The target is a GyrI-like domain-containing protein from Proteiniclasticum.

Target sequence: MIPEIALKQQGYQPIMSIRTVTRMEDLPKLIGEKFMRIDRYLKDLGVENSGAPFVAYYNLDMAKLDVEIGFPVEDILPGEGEMCPGELPEGPWVTTLYEGPYEGMKVAYEAMMAWMAVNGWEVAGPYYEMYLNSPDEVKPEKLMTRIEVVVKKAEEESHGMFRND

Starting nanobody, numbered sequentially along the chain: QVQLVESGGGLVQPGGSLRLSCAASGFLFRFYAMNWYRQVPGQGLEWVTSIGTDGTTNYADSVKGRFTVSRDNPKSTVSLQMNSLKPEDTGVYYCMALSPPVRYGGHWGQGTQVTVSS

Computed backbone of the complex, before any changes:
């Protein structure tokens, strides 16, 4: 199983999101609660999200995860409380589609990292998980998650270690 | 084939120092955040410190100012310098490598024993 891995150019995409710090064990409950809160707020504003809900991971510290939980929206909207308007980072991203149980996503991430190493890309921002359906709708084998990462080209000295030094 | 092997543990008197090392293989080390955890007798597993892929460090309050984490990506190693050791630092220290997805844990080493006793 090798998901197709691609480079894309992310354009302008407004979002409504909550950025917070949490422990990994609290994350599943937090994600559900924040999705529901943002969804209700968007409905109160009379708007619909323009794409799948997402979680962005800004670090990999399980005790102090810096995460952003959000929805893409068509236009910038006013914030309320912890819900803030924002936008996705523009520029190059690496993207892949994963089908299967969440516990199996590691294979897709490893393939993506290997692809980036071979093609001269480095991580330059958060990892995004875009949840295209939910466990309430489908069996784990049919879950669809788009996995994306903000990237930059590896510098020649970093990529090949062929610096003057 | 993922391996994480800790070393550098031992017996030390209070106020002493130790340097732990963790050698990694079987994965693309530069894409992983590296962590140290410890199992303290009578307590659960406790996070000690982390060093991100970009070199950003974080420390538990109980070790700030005494412990320093570092990584050497070319050598695929992470190190933990432990100074001013206290009896409450006694435990088994584990190296842990994490990449997304964070919800399903990471790769764990087998641990190295640190004992701080007079």
């Amino acid at each position: 199983m090798i998901p197709e891995i691609a480079l894309k150019q992310q354009g302008y995409q407004p979002i409504m999101s909550i950025r917070t710090v949490t422990r990994m064990e609290d994350l599943p409950k937090l994600i559900g609660e924040k999705f529901m809160r943002i969804d209700r707020y968007l409905k109160d504003l009379g708007v619909e999200n323009s794409g799948a809900p997402f979680v962005a991971y800004y670090n990999l510290d399980m005790a102090k995860l810096d995460v952003e939980i959000g929805f893409p929206v068509e236009d910038i909207l006013p914030g309320e409380g912890e819900m803030c308007p924002g936008e996705l980072p523009e520029g190059p991203w690496v993207t892949t589609l994963y089908e299967g149980p969440y516990e199996g996503m590691k294979v897709a991430y490893e393939a993506m990292m290997a692809w980036m190493a071979v093609n001269g890309w480095e991580v330059a921002g958060p990892y995004y998980e875009m949840y295209l359906n939910s466990p309430d709708e489908v069996k784990p084998e049919k879950l669809m998650t788009r996995i994306e990462v903000v990237v930059k080209k590896a510098e020649e000295e970093s990529h090949g270690m062929f610096r003057n030094d | 084939q993922v391996q994480l092997v800790e070393s550098g543990g031992g017996l030390v008197q209070p106020g002493g120092s130790l340097r732990l090392s963790c050698a990694a293989s079987g994965f693309l080390f530069r894409f992983y955040a590296m962590n140290w955890y410890r199992q303290v007798p009578g307590q659960g597993l406790e996070w000690v410190t982390s060093i991100g892929t970009d070199g950003t460090t974080n420390y538990a309050d109980s070790v700030k100012g005494r412990f320093t984490v570092s990584r050497d990506n070319p050598k695929s190693t992470v190190s933990l310098q432990m100074n001013s050791l206290k009896p409450e630092d006694t435990g088994v220290y584990y190296c842990m490598a994490l990449s997304p997805p964070v919800r399903y844990g990471g790769h764990w080493g087998q641990g190295t024993q640190v004992t701080v006793s007079s």

All structures and outcomes here are computed predictions, not experimental measurements.

## Candidate 1

With tryptophan in place of Leu28 and glycine in place of Ala33 in CDR1, plus isoleucine in place of Leu98 in CDR3, is the nanobody expected to keep, gain or lose binding?

Result: Likely to gain binding, so this becomes the parent, the design carrying subsequent mutations. The nanobody shifts, and residue 28 trades the target's Met113 and Ala114 for Val123. Gly33 replaces a packing contact with a backbone hydrogen bond to target Leu60, while Ile98 keeps Leu60 and Met62 and adds Met24.

The binder's Phe31 leaves target Met113, Met116 and Val123 for the loop residues Tyr58, Asn59 and Leu60, also bonding to Leu60's backbone. This closer fit may explain the gain, but no single mutation can be credited.

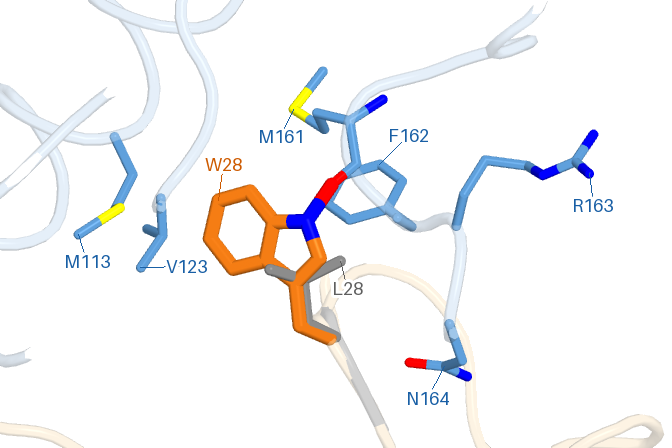
Tryptophan in place of Leu28 near target Met113, Val123 and Arg163, with the old binder laid onto the new pose (old side chain gray, new orange, target blue). Here and below, any dashes link polar atoms that lie close in one sampled model; only those that persist from model to model count as bonds in the text.

## Candidate 2

Assume glycine in place of Arg103 in CDR3. Is binding predicted to drop?

Result: No, it is predicted to rise sharply, and this becomes the parent. Arginine lay against target Pro28, whereas glycine only grazes Met24. The contacts do not explain the gain; shedding a long, charged side chain may let the loop settle beside this nonpolar patch.

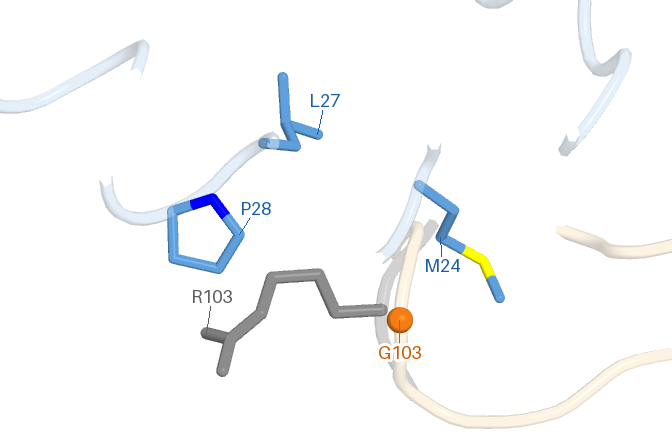
Glycine in place of Arg103, with target Met24, Leu27 and Pro28.

## Candidate 3

What does leucine in place of Pro100 in CDR3 mean for target engagement?

Result: Probably much weaker engagement. Leucine keeps proline's contacts with target Leu60, Tyr109 and Tyr127 and adds Tyr57, but the nanobody shifts and its Asn35 loses target Met62. Proline's compact ring restrains the backbone, which may matter more than extra hydrophobic reach.

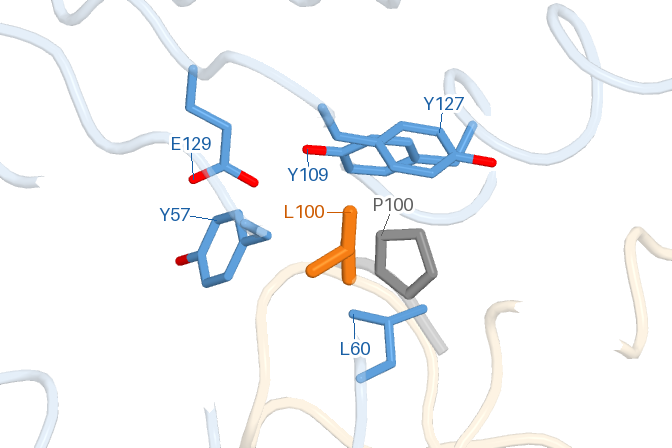
Leucine in place of Pro100, with target Tyr57, Leu60, Tyr109 and Tyr127.

## Candidate 4

Is tyrosine in place of Pro100 deleterious to binding?

Result: Yes, it is predicted to be strongly deleterious. The nanobody can no longer be placed reliably, so new contacts are unknown. As with leucine, a larger residue lacking proline's rigidity seems ill suited to the space among target Leu60, Tyr109 and Tyr127.

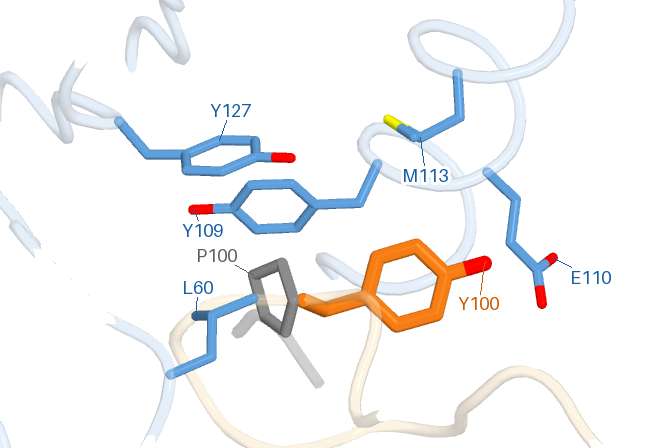
Tyrosine in place of Pro100, with target Leu60, Tyr109 and Tyr127.

## Candidate 5

With lysine in place of Asn35 in CDR1, is binding expected to hold, improve or decline?

Result: Likely to decline steeply, with no dependable binding arrangement. Asparagine rests against target Met62, where a longer, charged side chain may find neither room nor a compensating partner.

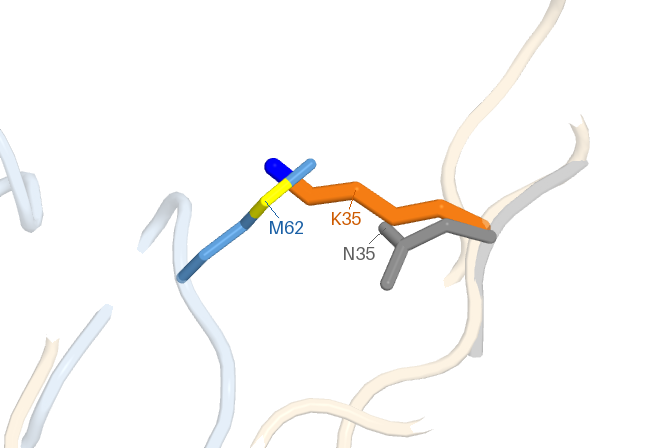
Lysine in place of Asn35, laid onto the parent's pose beside target Met62.

## Candidate 6

Assume tryptophan in place of Tyr32 in CDR1, tyrosine in place of Pro100 and arginine in place of Gly103. Is binding predicted to drop?

Result: Yes, it is predicted to drop sharply, and the pose is uncertain. The parent's Tyr32 and Pro100 both contact target Leu60. Tyr100 and Arg103 each fared poorly in single comparisons, so little can be concluded about Trp32.

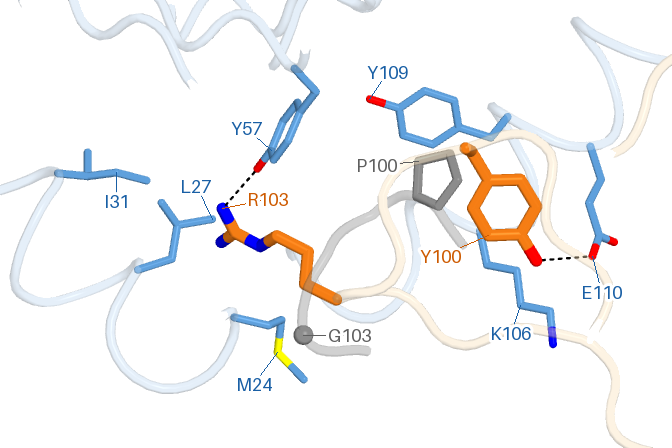
Tyrosine in place of Pro100 and arginine in place of Gly103, with target Met24, Leu27, Tyr57 and Tyr109.

## Candidate 7

How would arginine in place of Asp54 in CDR2, arginine in place of Ile98 and leucine in place of Pro100 affect engagement?

Result: Probably much weaker engagement, without a trustworthy pose. Asp54 sits near the target's like-charged Asp61 but forms a salt bridge with Lys64, so reversing its charge could swap one repulsion for another. Arg98 would bring charge among target Met24, Leu60 and Met62. Leu100 alone could account for the loss.

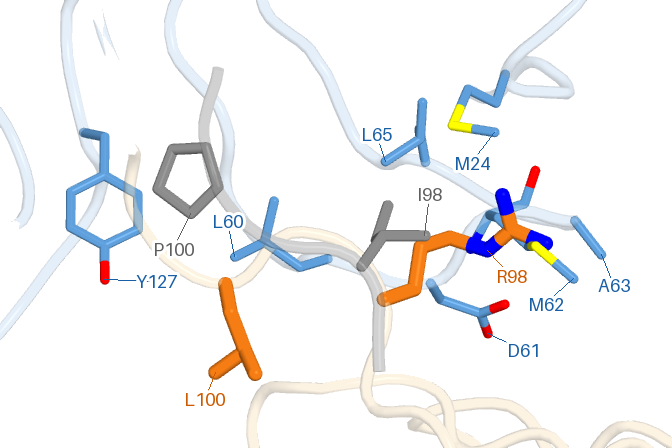
Arginine in place of Ile98 and leucine in place of Pro100, laid onto the parent's pose near target Met24, Leu60, Met62 and Tyr127.

## Candidate 8

Is it deleterious to put leucine in place of Ile98, threonine in place of Ser99 and isoleucine in place of Val102, all in CDR3?

Result: Yes, strongly so in the prediction, which settles on no clear pose. In the parent, Ile98 meets target Met24, Leu60 and Met62, Ser99 brushes Leu60, and Val102 lies against Met24, Leu27 and Tyr57. These conservative changes may together upset a close fit, though their individual effects are unknown.

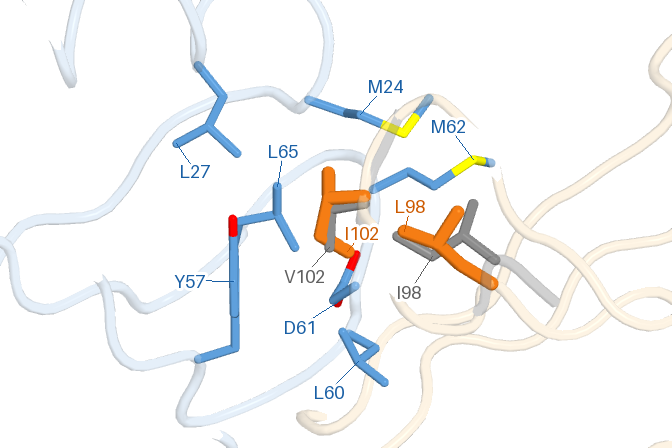
Isoleucine in place of Val102 and leucine in place of Ile98, with target Met24, Leu27, Tyr57, Leu60 and Met62.

## Candidate 9

With leucine in place of Phe31 in CDR1, arginine in place of Gly52 in CDR2 and asparagine in place of Tyr104 in CDR3, is the variant expected to keep, gain or lose binding?

Result: Likely to lose much of its binding, and its placement is unresolved. Phe31 lay against target Tyr58, Asn59, Leu60 and Tyr127, and Tyr104 against Tyr102 and Glu103. Gly52 only skimmed Asp61. Losing the aromatic rings or crowding the loop with arginine could each contribute.

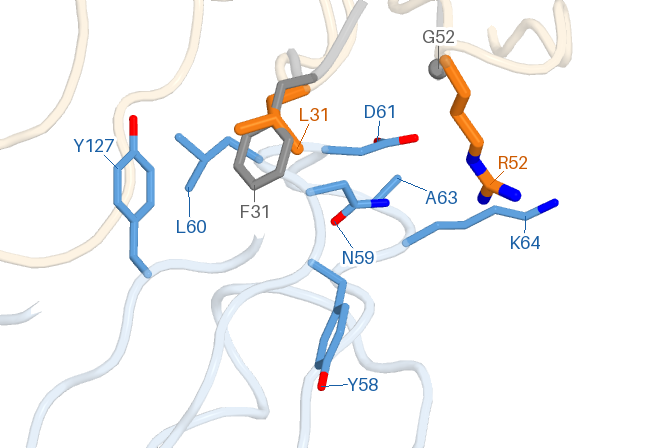
Leucine in place of Phe31 and arginine in place of Gly52, laid onto the parent's pose near target Tyr58, Leu60, Asp61 and Tyr127.

## Candidate 10

Assume only leucine in place of Phe31. Is binding predicted to drop?

Result: Yes, it is predicted to drop. Leucine keeps target Tyr127 and the backbone bond to Leu60 and gains Val123, but stops packing against Tyr58, Asn59 and Leu60. The binder's Phe27 and Trp28 pick up target Met113, and Trp28 also Met116, while Asn35 loses Met62. These new contacts apparently cannot replace a flat ring along the loop.

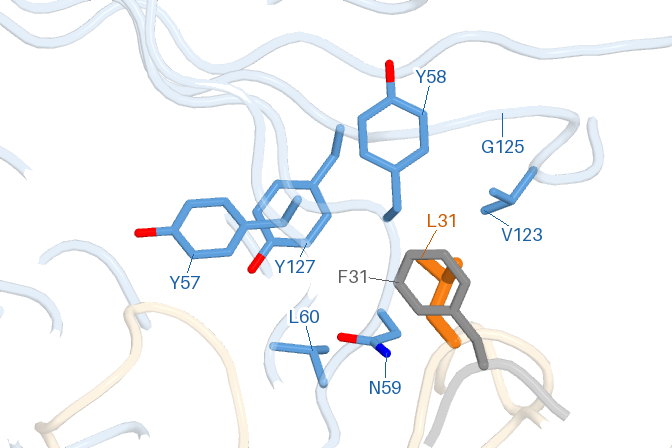
Leucine in place of Phe31, with target Tyr58, Asn59, Leu60, Val123 and Tyr127.

## Candidate 11

What follows for engagement from tyrosine in place of Phe31?

Result: Probably much weaker engagement, with no reliable pose. Tyrosine adds only a hydroxyl, which may lack room or a hydrogen-bond partner between the target's Leu60 loop and Tyr127. Together with the leucine result, this suggests a site fitted closely to phenylalanine.

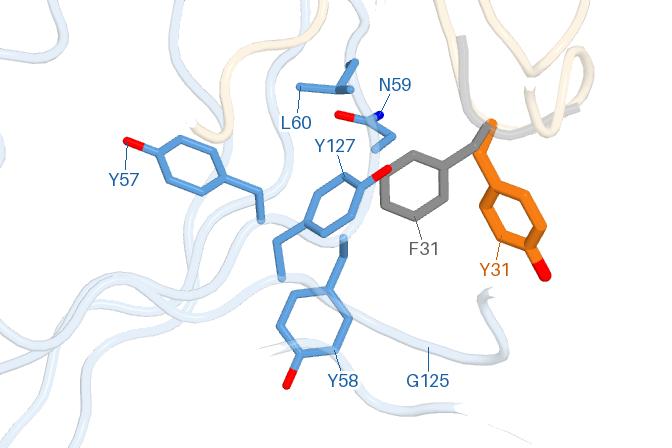
Tyrosine in place of Phe31, laid onto the parent's pose near target Tyr58, Asn59, Leu60 and Tyr127.

## Candidate 12

Is serine in place of Arg30 in CDR1 deleterious to binding?

Result: No, it is predicted to be advantageous, and this becomes the parent. Arginine had no consistent partner, whereas serine touches and hydrogen-bonds to Asp165 at the end of the target chain. A short hydroxyl side chain seems better placed to meet this acid than a long, flexible positive one.

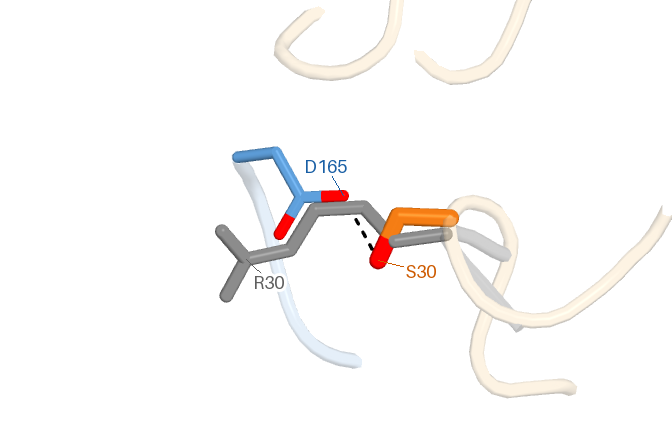
Serine in place of Arg30, with target Asp165.

## Candidate 13

With aspartate in place of Gly103, is binding expected to hold, improve or decline?

Result: Likely to decline. Aspartate retains glycine's faint contact with target Met24 and brushes Pro28, while the binder's Val102 gains target Leu65. Both charged residues tried here trail glycine, suggesting that this spot disfavors charge or needs glycine's backbone freedom.

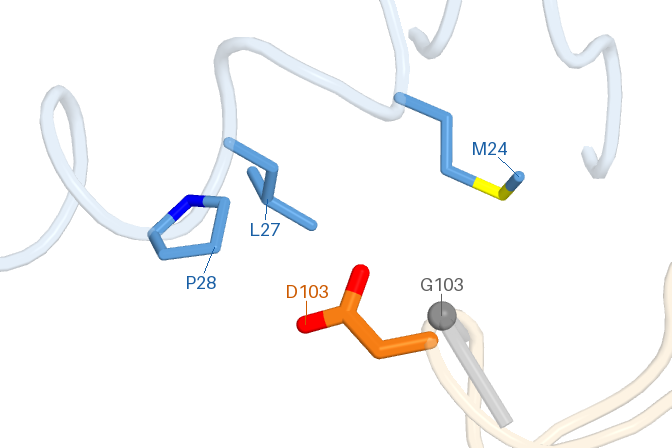
Aspartate in place of Gly103, with target Met24, Leu27 and Pro28.

## Candidate 14

Assume alanine in place of Gly52. Is binding predicted to drop?

Result: Yes, it is predicted to drop. Alanine still grazes target Asp61 and now also Lys64. The binder's Gly33 and Thr53 gain hydrogen bonds to Asp61, and Asp54 escapes that residue's like charge. However, Thr53 loses its bond to target Asn59, and Asn35 loses Met62. The contacts give no clear explanation, though the added methyl may disturb the fit against the loop.

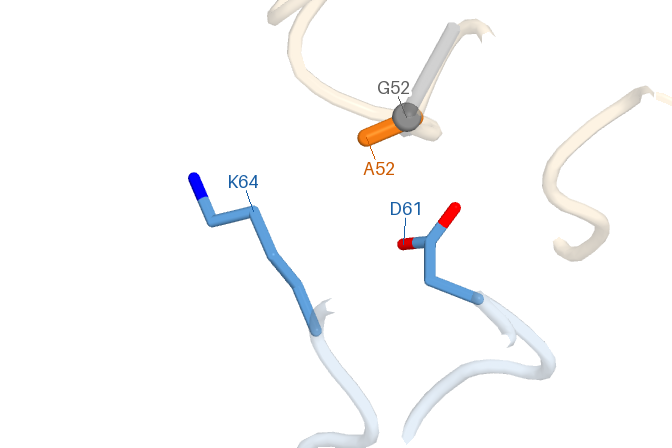
Alanine in place of Gly52, with target Asp61 and Lys64.

## Candidate 15

What does threonine in place of Trp28 mean for engagement?

Result: Probably weaker engagement. Tryptophan spreads across target Val123, Ala124 and Arg163, while threonine scarcely reaches Val123. The lost surface plausibly accounts for the decline.

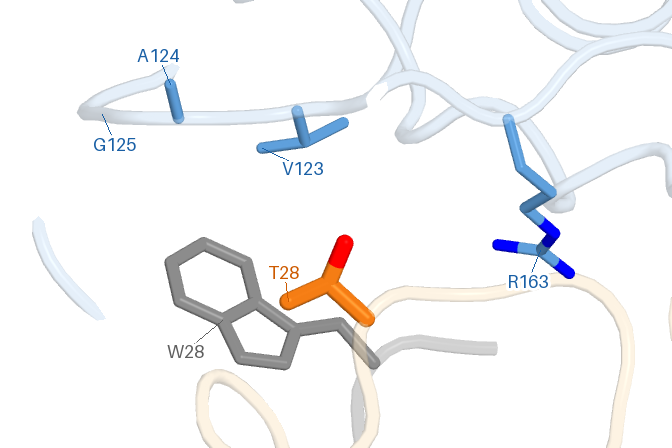
Threonine in place of Trp28, with target Val123, Ala124 and Arg163.

## Candidate 16

Is it deleterious to combine tyrosine in place of Phe31 with phenylalanine in place of Val102 and serine in place of Gly106 in CDR3?

Result: Yes, it is predicted to be strongly deleterious, leaving the pose undetermined. Phe102 might crowd valine's site at target Met24, Leu27 and Tyr57, and Gly106 had only fleeting contact with target Lys106. Tyr31 was very damaging alone, so neither companion can be judged.

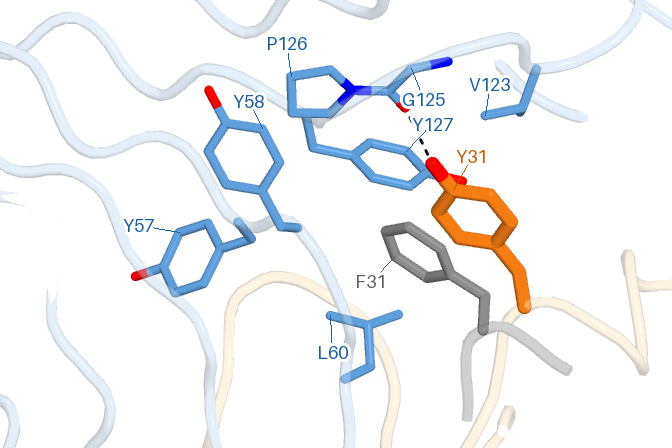
Tyrosine in place of Phe31, with target Tyr57, Tyr58, Leu60 and Tyr127.

## Candidate 17

With leucine in place of Phe31, threonine in place of Tyr32 and glycine in place of Val102, is the variant expected to keep, gain or lose binding?

Result: Likely to lose much of its binding, with no credible pose. The mutations shrink side chains that lay against the target's Leu60 loop and its Met24, Leu27 and Tyr57 patch. Leu31 alone cost less in an earlier parent, so the other changes probably add to the damage.

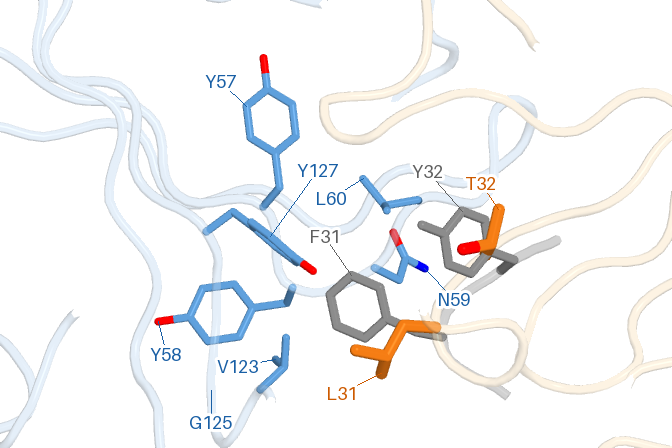
Leucine in place of Phe31 and threonine in place of Tyr32, with target Tyr58, Asn59, Leu60 and Tyr127.

## What the target favors

Candidate 12 is the best design, carrying Trp28, Ser30, Gly33, Ile98 and Gly103. It is predicted to bind far better than the starting nanobody, with a confidently modelled interface.

Final sequence: QVQLVESGGGLVQPGGSLRLSCAASGFWFSFYGMNWYRQVPGQGLEWVTSIGTDGTTNYADSVKGRFTVSRDNPKSTVSLQMNSLKPEDTGVYYCMAISPPVGYGGHWGQGTQVTVSS

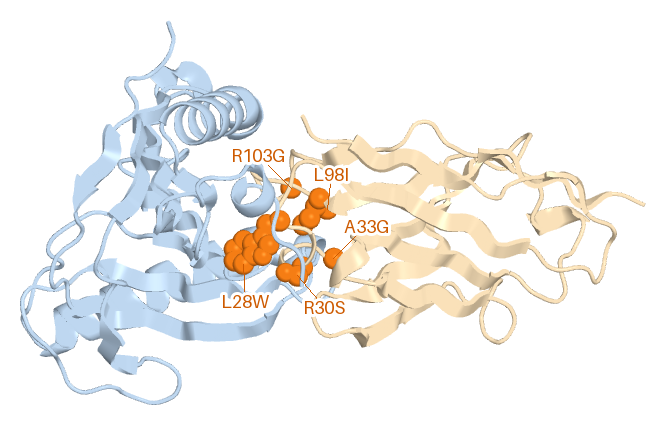
The final complex, with the target pale blue, the binder pale orange and side chains that differ from the start as orange spheres.

The predictions favor a close fit around the target loop from Tyr58 to Lys64. The binder's Phe31 and Gly33 hydrogen-bond to the backbone of target Leu60, while Tyr32, Ile98 and Pro100 surround that residue. Asn35, framework Tyr37 and Ile98 cover target Met62, and Thr53 and Asp54 supply polar partners for Asn59, Asp61 and Lys64.

The clearest predicted preferences are phenylalanine at binder position 31, rigid proline at 100, and glycine at 52 and 103. At the edge, a broad aromatic at 28 suits target Val123, Ala124 and Arg163, and a small hydrogen-bond donor at 30 suits Asp165. Pro101, Val102 and Tyr104 extend the interface onto the target's helices, though none was varied alone.

The predictions disfavor lysine at binder position 35, charge at 103, larger residues at 52 or 100, a small one at 28, and leucine or tyrosine at 31. Extra contacts do not appear to compensate for disturbing the fit around target Leu60 and Met62.